# A nanobody against a TfoX N-terminal domain

A cysteine sits on one of our target's helices, with a pair of aspartates before it and an alanine, a phenylalanine, a glycine and a proline after it. This stretch and a second helical segment make up most of the site. The target is a TfoX N-terminal domain-containing protein from Hyphomicrobiales, possibly just one domain of it, and the binder is a nanobody.

Here is the target: MLSQGELDDLFCAFGPVRTRPMFGGGGLYADGLMFAIDVDDCIFLKADSSLAEELERRGCRRFAYLARGREVKLNFWSVPEDALDAPEEMARLAHAALAYARSVAEQKARSGKARSSRPHKPPR

And here is the starting nanobody: EVQLVESGGGLVQAGGSLRLSCVASGIIIGNNAMAWYRQPPGNERDWVATIVKEVTMYADSVKGRFTVSRDNAKNTLYLQMNSLEPEDTATYYCWDGKNQIWGQGTLVTVSS

Folding the sequences together gives this model.
């Protein structure tokens, strides 16, 4: 796992990042939301379909691991190498990842409260 | 003693303008990644704008109205805020990403 100092350098244009241990590595958090993971000193960003398509076109790889002999792919994609020394590009990507993490958390909260309502409606 | 000190906040009418300053001491801001955040009353802190080297980035809610800049000779970060709306009411904070430090904040109140 990258040190806090290394994470602070990489995300210096994005904002403060905290880490929490998780399966096989560490979760990277901003505003209390996990927007990335760090596995073997590789950062993978939480990506919606749009960000995933961009990262795939840039030669990035999707995070995957083995569980019970089966490959499990997550919606996390590696950071492009040119972003590792371009704080403004890292910030752009990280903000997109955080925005997605926030939208997912908001949808989950609404679904848990208002099972029969349309999306984004207040609970009944 | 490393400090970021914001100033320039105050009460302003909707449609008005303010310029915030963030003066750094104990560090040289240089080309550091610097940002403005704001915390509306009773709400979470929100990102507003970032400057790193010559590149600027803005939250969608402030694009076209706010401009971040810096003057390295004065070791100062600025936020020019135009066309202010009541929703811009918040305490505004300066942040230095390289040193991971915050200023103490300056209150901006926009009345209708």
């Amino acid at each position: 796992m990258l040190s806090q100092g290394e994470l602070d350098d990489l995300f210096c244009a994005f904002g403060p990042v905290r880490t929490r241990p998780m399966f096989g590595g560490g979760g990277l958090y901003a505003d209390g939301l996990m927007f990335a993971i760090d596995v073997d000193d590789c950062i993978f960003l939480k990506a919606d379909s749009s960000l995933a398509e961009e990262l795939e076109r840039r030669g990035c790889r999707r995070f995957a691991y083995l569980a019970r002999g089966r490959e499990v792919k997550l919606n996390f994609w590696s950071v492009p190498e040119d972003a590792l020394d371009a704080p403004e590009e890292m910030a752009r990507l990280a903000h997109a990842a955080l925005a997605y993490a926030r939208s997912v958390a908001e949808q989950k909260a609404r679904s848990g409260k208002a099972r029969s309502s349309r999306p984004h409606k207040p609970p009944r | 003693e490393v400090q970021l000190v914001e100033s320039g906040g105050g009460l302003v009418q909707a449609g008005g303008s303010l310029r915030l300053s963030c003066v750094a001491s104990g560090i040289i801001i240089g080309n550091n990644a610097m940002a403005w955040y704001r915390q509306p009353p009773g709400n979470e802190r929100d990102w507003v704008a970032t400057i790193v080297k010559e590149v600027t980035m803005y939250a969608d809610s402030v694009k076209g109205r706010f401009t971040v800049s810096r003057d390295n000779a004065k070791n100062t970060l600025y936020l020019q805020m135009n066309s202010l709306e009541p929703e811009d009411t918040a305490t505004y904070y300066c942040w230095d990403g390289k040193n991971q430090i915050w200023g103490q904040g300056t209150l901006v109140t926009v009345s209708s």

Numbering runs sequentially along each chain and follows no antibody scheme. Every structure and binding outcome here is computed, and none is measured.

At the outset, the nanobody's CDR1 and CDR3 loops meet the target around that cysteine, Cys12, while CDR2 reaches from Ala13 across to Glu88 and Ala91. From the framework, Trp47 rests on the target's His95, Trp102 rests on its Pro16, and Tyr37 hydrogen-bonds to its Phe14 backbone. Each step makes one or more swaps in the working design, our best so far, and is judged against it.

## CDR2 and CDR3 on the helices

We begin in CDR2 with tryptophan in place of Val52, which is predicted to diminish binding. Valine lies against the target's Ala13 and Glu88. Tryptophan keeps both and adds Pro87, and the nanobody's Asp46 gains a salt bridge to the target's Arg102. The added contacts do not explain the loss, though a broad, rigid ring may fit awkwardly here. We keep valine.

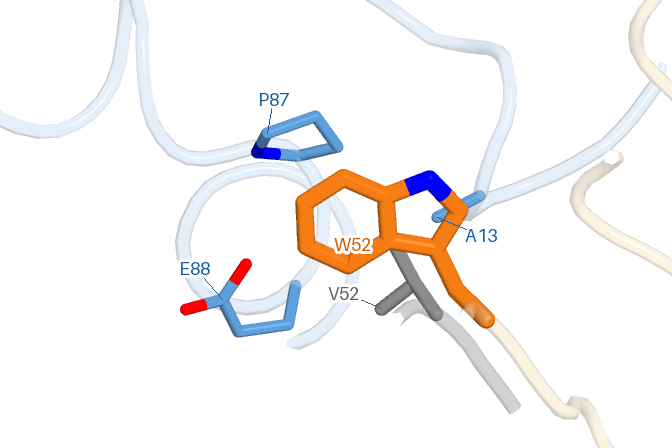
Tryptophan in place of Val52 beside target Ala13, Pro87 and Glu88, with the old side chain gray, the new one orange and the target's residues blue. The close-ups each come from a single predicted structure, whose polar contacts are dashed; the text follows the consensus of the predictions, so the two can differ.

Next come isoleucine in place of Val52 and, in CDR3, tyrosine in place of Gly97 and histidine in place of Gln100. Predicted affinity decreases sharply. Before the swaps, Gly97 grazes the target's Asp8 and Cys12, and Gln100 leans on Asp8. Afterward, no reliable binding arrangement emerges. A ring where there was no side chain could crowd the helix, but any of the three may be responsible.

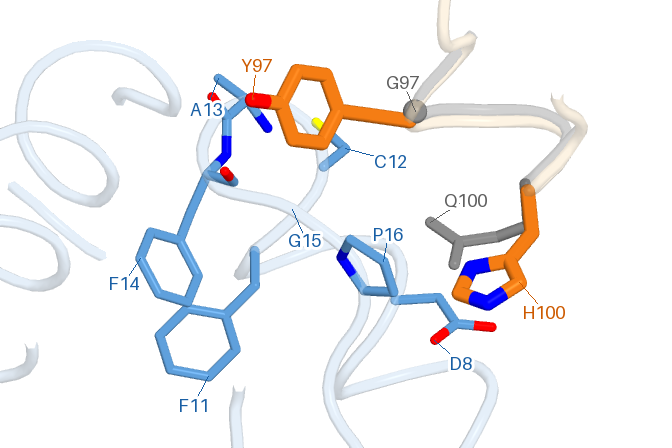
Tyrosine in place of Gly97 and histidine in place of Gln100, overlaid on the earlier pose near target Asp8, Cys12 and Ala13.

With threonine in place of CDR1's Ile28, serine in place of Gly97 and isoleucine in place of Gln100, the nanobody is predicted to bind much worse. Ile28 has no lasting contact to lose, while the other two face the target's Asp8, whose charge isoleucine cannot complement. With the complex now uncertain, we cannot divide the blame.

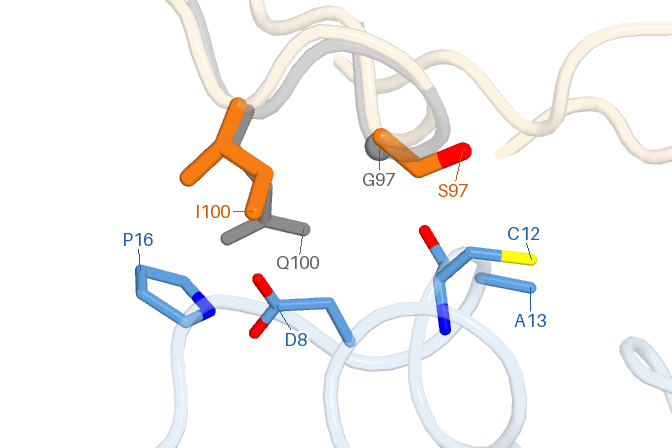
Isoleucine in place of Gln100 and serine in place of Gly97, overlaid on the earlier pose near target Asp8 and Cys12.

Now we change CDR2 alone: methionine in place of Val52, alanine in place of Val55 and leucine in place of Met57. This is predicted to boost binding greatly. Met52 keeps the target's Glu88 but leaves Ala13, and Ala55 lets go of Glu88. Leu57 lies on the target's His95, whereas the old methionine lay on Ala91. The backbone of the nanobody's Lys53 also gains a hydrogen bond to Glu88. The loop seems to settle more comfortably against the helix, though no single swap can claim the credit. All three enter the working design.

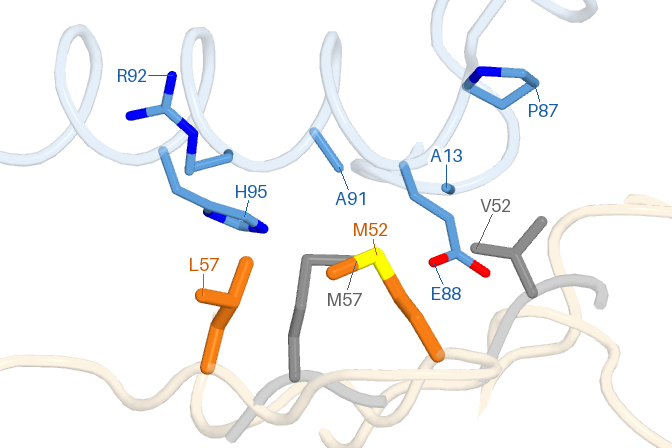
Leucine in place of Met57 and methionine in place of Val52, with target Glu88, Ala91 and His95.

We try arginine in place of Glu54 in CDR2, with threonine in place of Gly97 and leucine in place of Lys98 in CDR3. Predicted affinity decreases steeply. Glu54 only brushes the target's Glu88, and the other two brush Cys12. A positive charge near Glu88 sounds attractive, but the variant has no dependable placement in which to examine it.

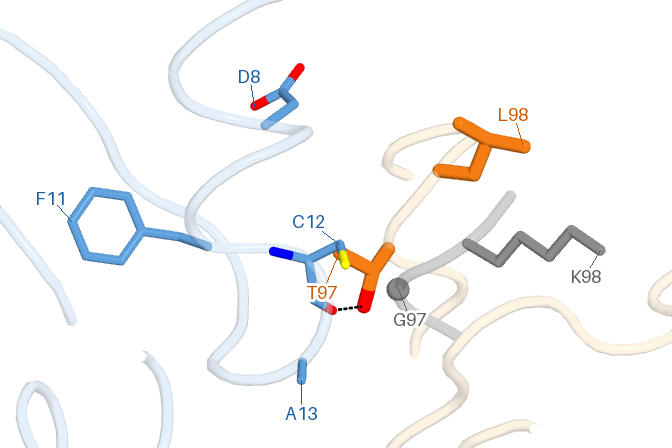
Threonine in place of Gly97 and leucine in place of Lys98 near target Asp8, Cys12 and Ala13.

Isoleucine in place of both Met52 and Leu57, with asparagine in place of Gly97, is predicted to diminish binding severely. The model no longer settles on a complex. Isoleucine branches right beside the backbone, so it may not reproduce the fit of Met52 on the target's Glu88 or Leu57 on His95. The swap at 97 is another suspect.

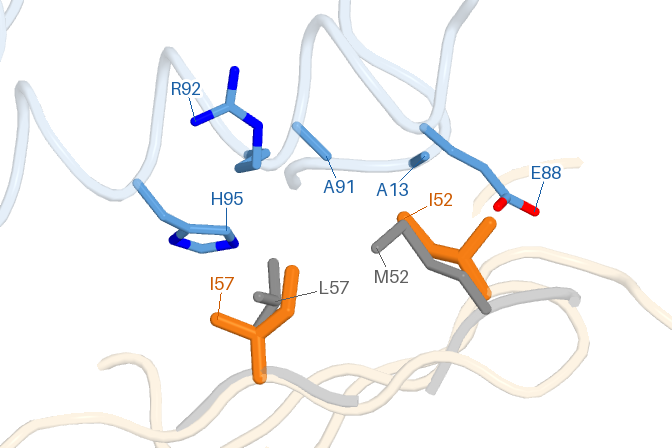
Isoleucine in place of Leu57 and Met52, overlaid on the earlier pose near target Glu88, Ala91 and His95.

## Facing His95, Cys12 and Ala13

Take alanine in place of Leu57 by itself. The nanobody is predicted to bind far worse. Leucine covers the target's His95, and with only a methyl group left, no convincing complex forms. The likely lesson is that this position needs enough nonpolar side chain to reach the helix.

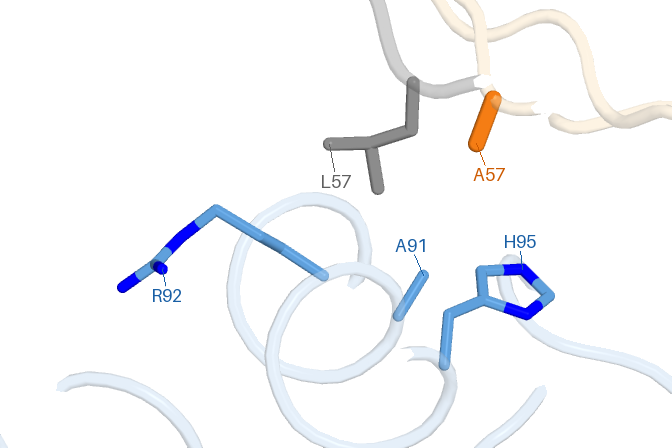
Alanine in place of Leu57, facing target Ala91, Arg92 and His95.

With valine in place of Gly97 as the only swap, predicted affinity decreases drastically. Glycine just skims the target's Cys12, yet replacing it leaves the whole arrangement in doubt. There may be too little room for a branched side chain, or CDR3 may need a backbone shape that glycine adopts most easily.

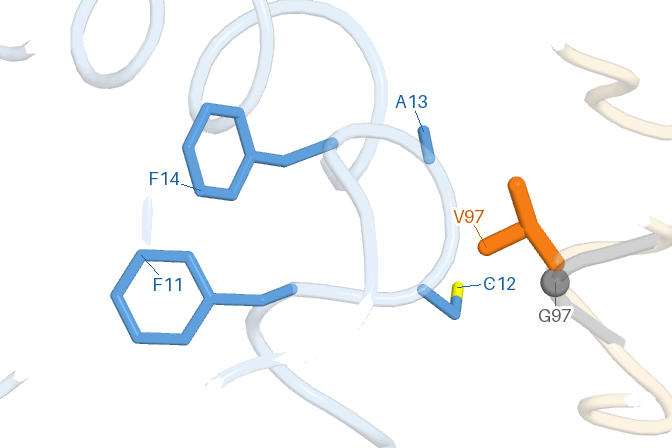
Valine in place of Gly97, overlaid on the earlier pose beside target Phe11 through Phe14.

Back in CDR2, serine in place of Thr50 is predicted to diminish binding. Both residues lightly touch the target's Ala13, Phe14 and His95, and the nanobody's Met52 now picks up Ala13. The contacts offer no clear cause. Perhaps threonine's extra methyl fills a small gap or steadies the strand.

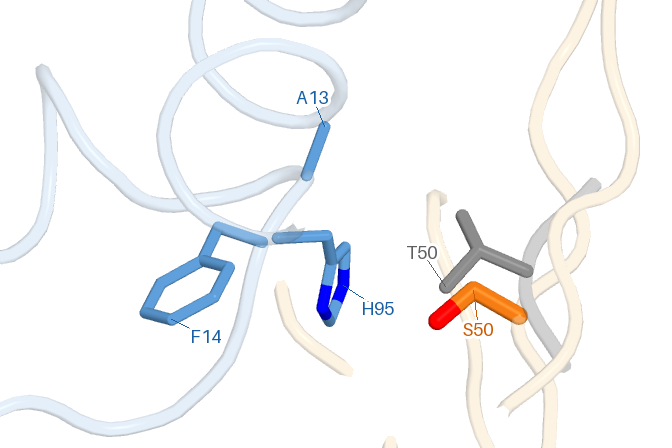
Serine in place of Thr50, near target Ala13, Phe14 and His95.

Serine in place of Gly97, this time alone, is predicted to bind worse. The complex holds, with serine brushing the target's Cys12 and Ala13. The nanobody's Trp95 gains Ala13, while its Gln100 leaves Asp8 and hydrogen-bonds to the Cys12 backbone. Even a small side chain appears to rearrange CDR3, at less cost than valine. Glycine stays.

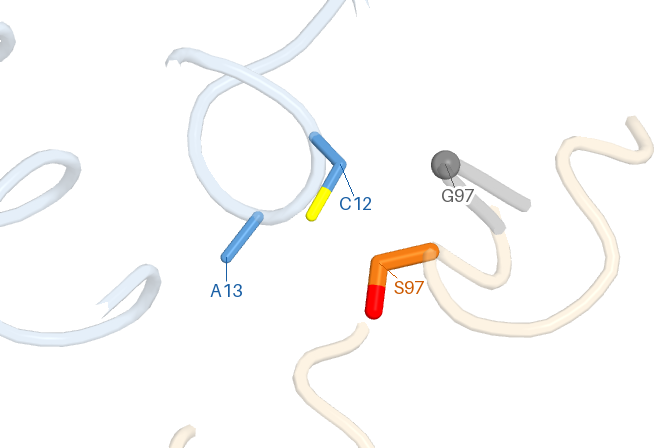
Serine in place of Gly97, beside target Cys12 and Ala13.

## The aspartate pair and the center of the site

This step touches all three loops, with threonine in place of Ile28, threonine in place of Ala55 and arginine in place of Gln100. Predicted affinity increases. Positions 28 and 55 make no persistent contact before or after. Arg100 keeps glutamine's contact with the target's Asp8 and adds a salt bridge to Asp9. A long, positive side chain suits this acidic patch, making arginine a plausible contributor, although it is not tested alone. We carry all three forward.

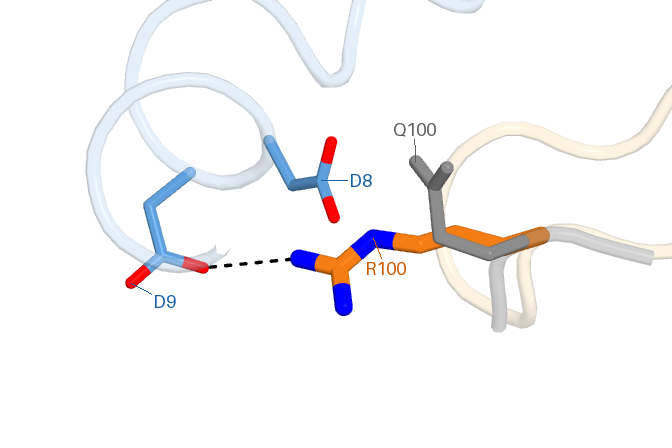
Arginine in place of Gln100, with target Asp8 and Asp9.

Glutamate in place of Thr50, glycine in place of Thr55 and leucine in place of Gly97 together are predicted to diminish binding greatly. Thr50 sits just against the target's Ala13 and His95, Thr55 has no steady partner, and Gly97 borders Cys12. The variant cannot be placed with confidence. Burying a charge at 50 could be costly, and leucine at 97 may repeat valine's difficulty.

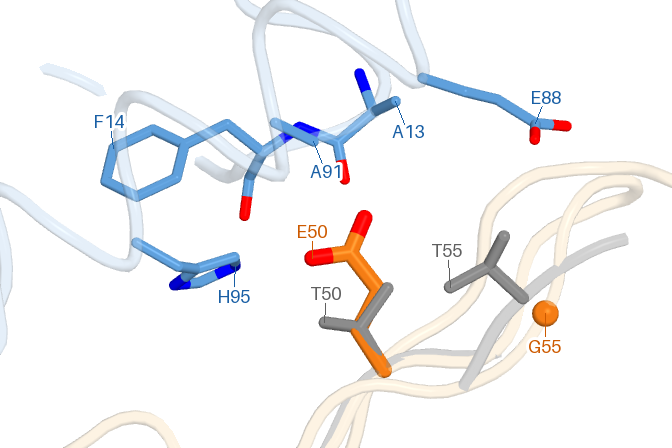
Glutamate in place of Thr50 and glycine in place of Thr55, overlaid on the earlier pose near target Ala13, Glu88 and His95.

Now consider tryptophan in place of both Thr50 and Lys53, with leucine in place of CDR3's Trp95. The nanobody is predicted to bind much worse. In the working design, Trp95 lies over the target's Gly15 and Pro16, and the Lys53 backbone bonds to Glu88. The variant gives no trustworthy complex. It removes a flat ring well suited to proline and adds two bulky ones to CDR2, and either change could hurt.

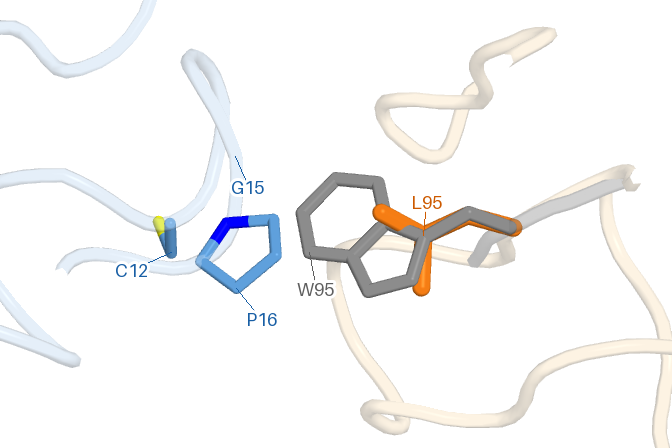
Leucine in place of Trp95, overlaid on the earlier pose near target Cys12, Gly15 and Pro16.

## The edges of the interface

We return to CDR1 with isoleucine in place of Thr28, and predicted affinity is essentially unchanged. Neither residue holds a contact with the target. Threonine stays, but the earlier three-swap gain probably owes more to position 55 or 100.

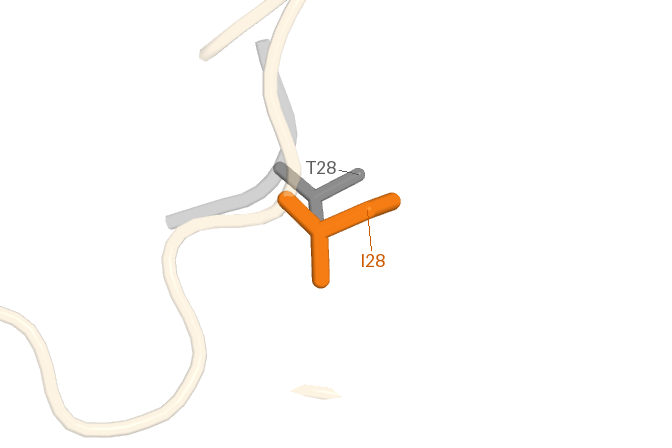
Isoleucine in place of Thr28, with no target residue close enough to draw.

In CDR3, threonine in place of Asn99 is predicted to boost binding. Neither side chain engages the target steadily, and the neighboring Arg100 actually loses its salt bridge to the target's Asp9. The contacts do not account for the gain, which might come from the shape of the loop. Thr99 joins the working design.

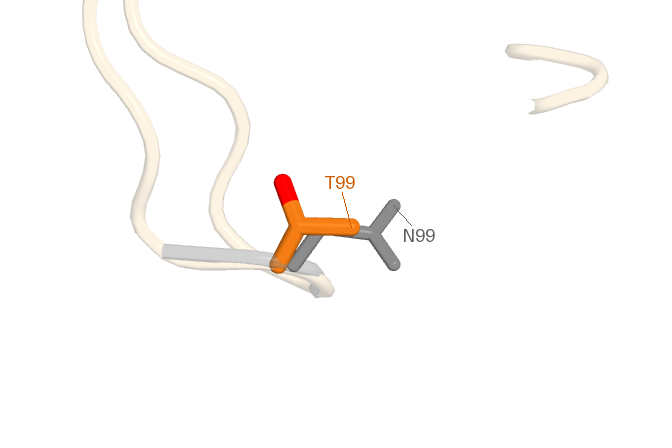
Threonine in place of Asn99, with no target residue near enough to show.

## From Glu88 across to Pro16

With tyrosine in place of Met52, predicted affinity decreases sharply. Tyrosine keeps the target's Glu88 and adds Pro87, as tryptophan did. The nanobody's Leu57 slides from His95 to Ala91, Thr55 meets Glu88, and Tyr37 regains a hydrogen bond to the Phe14 backbone. Two hydrogen bonds disappear, from the backbone of Lys53 to the target's Glu88 and from that of Trp47 to its Asp31. The ring seems to shift the nanobody, and the new contacts apparently fail to make up for the lost ones.

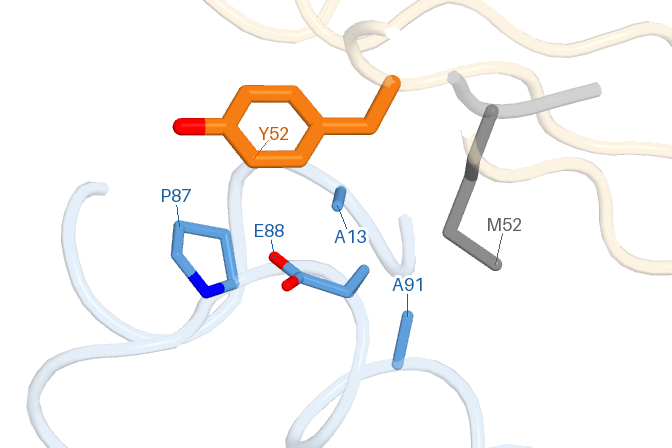
Tyrosine in place of Met52, with target Ala13, Pro87, Glu88 and Ala91.

Tyrosine in place of CDR1's Asn31, histidine in place of Leu57 and glutamate in place of Trp95 give a nanobody predicted to bind far worse. Asn31 has no regular partner, but Leu57 covers the target's His95 and Trp95 covers Gly15 and Pro16. Both of those patches receive more polar side chains, which may be why no clear complex emerges, though the effects cannot be separated.

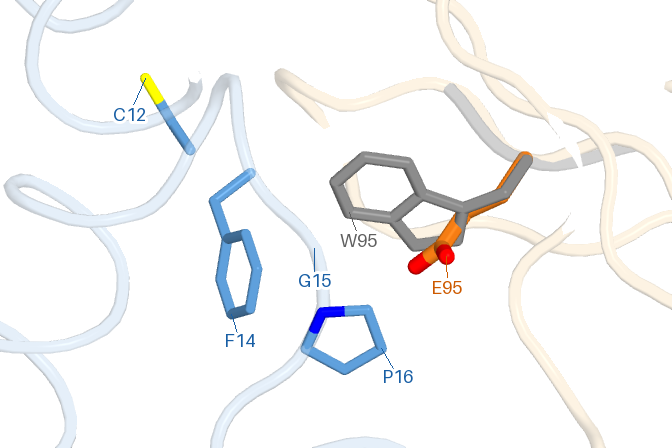
Glutamate in place of Trp95, overlaid on the earlier pose near target Gly15 and Pro16.

Proline in place of Thr50 is predicted to diminish binding severely. Threonine makes only glancing contact with the target's Ala13 and His95, yet the variant has no secure placement. Proline lacks a backbone amide hydrogen and restricts the chain, so it may distort the strand leading into CDR2.

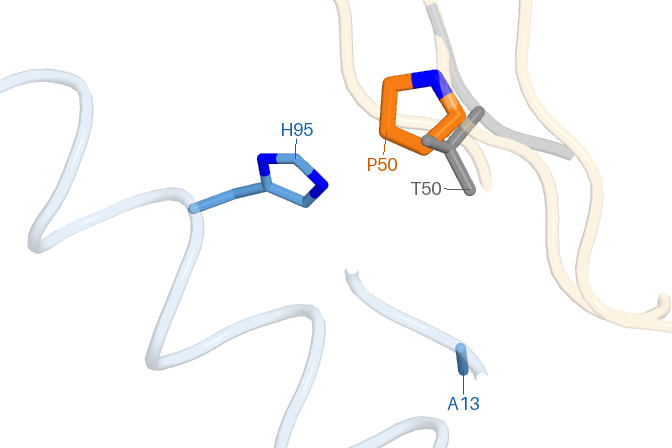
Proline in place of Thr50, overlaid on the earlier pose near target Ala13 and His95.

We put glutamate in place of CDR1's Ala33, threonine in place of Leu57 and proline in place of Gly97. Predicted affinity decreases greatly, and the complex becomes uncertain. Ala33 sits snugly on the target's Ala13, an unpromising place for a charge. Threonine shortens the reach toward His95, and proline stiffens the loop beside Cys12. Any of these could contribute.

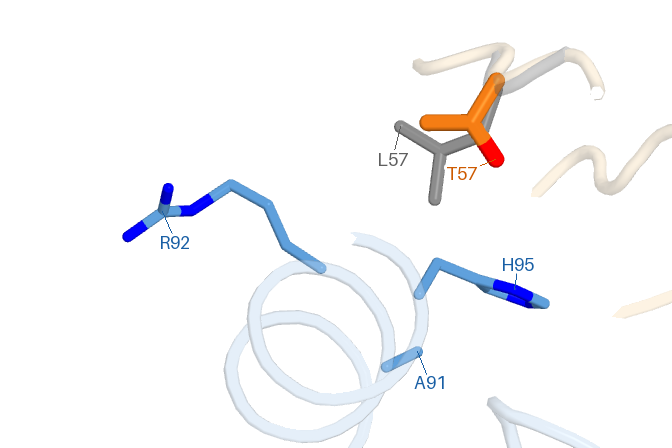
Threonine in place of Leu57, overlaid on the earlier pose near target Ala91, Arg92 and His95.

## What this target wants

The best design overall is the one reached with threonine in place of Asn99: EVQLVESGGGLVQAGGSLRLSCVASGITIGNNAMAWYRQPPGNERDWVATIMKETTLYADSVKGRFTVSRDNAKNTLYLQMNSLEPEDTATYYCWDGKTRIWGQGTLVTVSS

It differs from the start at Thr28, Met52, Thr55, Leu57, Thr99 and Arg100. It is predicted to bind far better, and its interface is modelled with confidence.

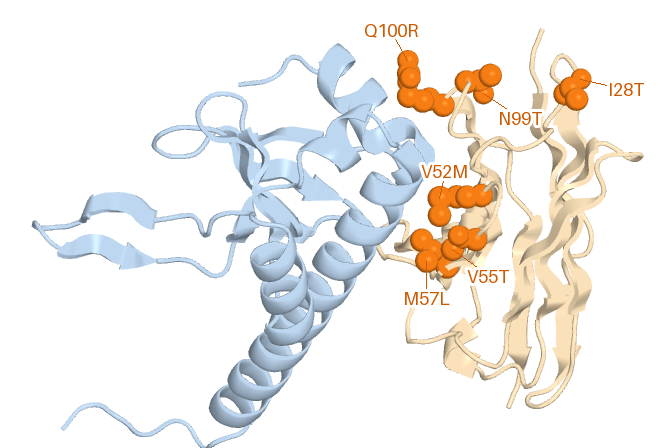
The whole final complex, with the target pale blue, the nanobody pale orange and the side chains that differ from the start as orange spheres.

Along the target's Glu88 and His95, the predictions favor nonpolar side chains that fit closely. These are flexible Met52 on Glu88, and Leu57 alongside Trp47 on His95, with the Lys53 backbone hydrogen-bonding to Glu88. Around the target's Ala13 and Cys12 they favor small residues: Ala33, Thr50 and especially Gly97. The nanobody's Trp95 and Trp102 supply flat surfaces over the target's Gly15–Pro16 loop, although neither is tested alone.

Charges meet at the edges. In the final model, the nanobody's Arg100 forms a salt bridge with the target's Asp8, and its Asp46 forms one with the target's Arg102. Asp46 also lies near the like charge of the target's Asp31, which accepts a hydrogen bond from the Trp47 backbone. Threonine is favored over asparagine at 99 without any steady contact, while position 28 takes threonine or isoleucine equally well.

The predictions argue against aromatic rings at 52, cutting Leu57 back to alanine, serine or proline at 50, and adding a side chain at 97. Above all, they favor swaps that preserve the fit across both helices over swaps that merely add a contact.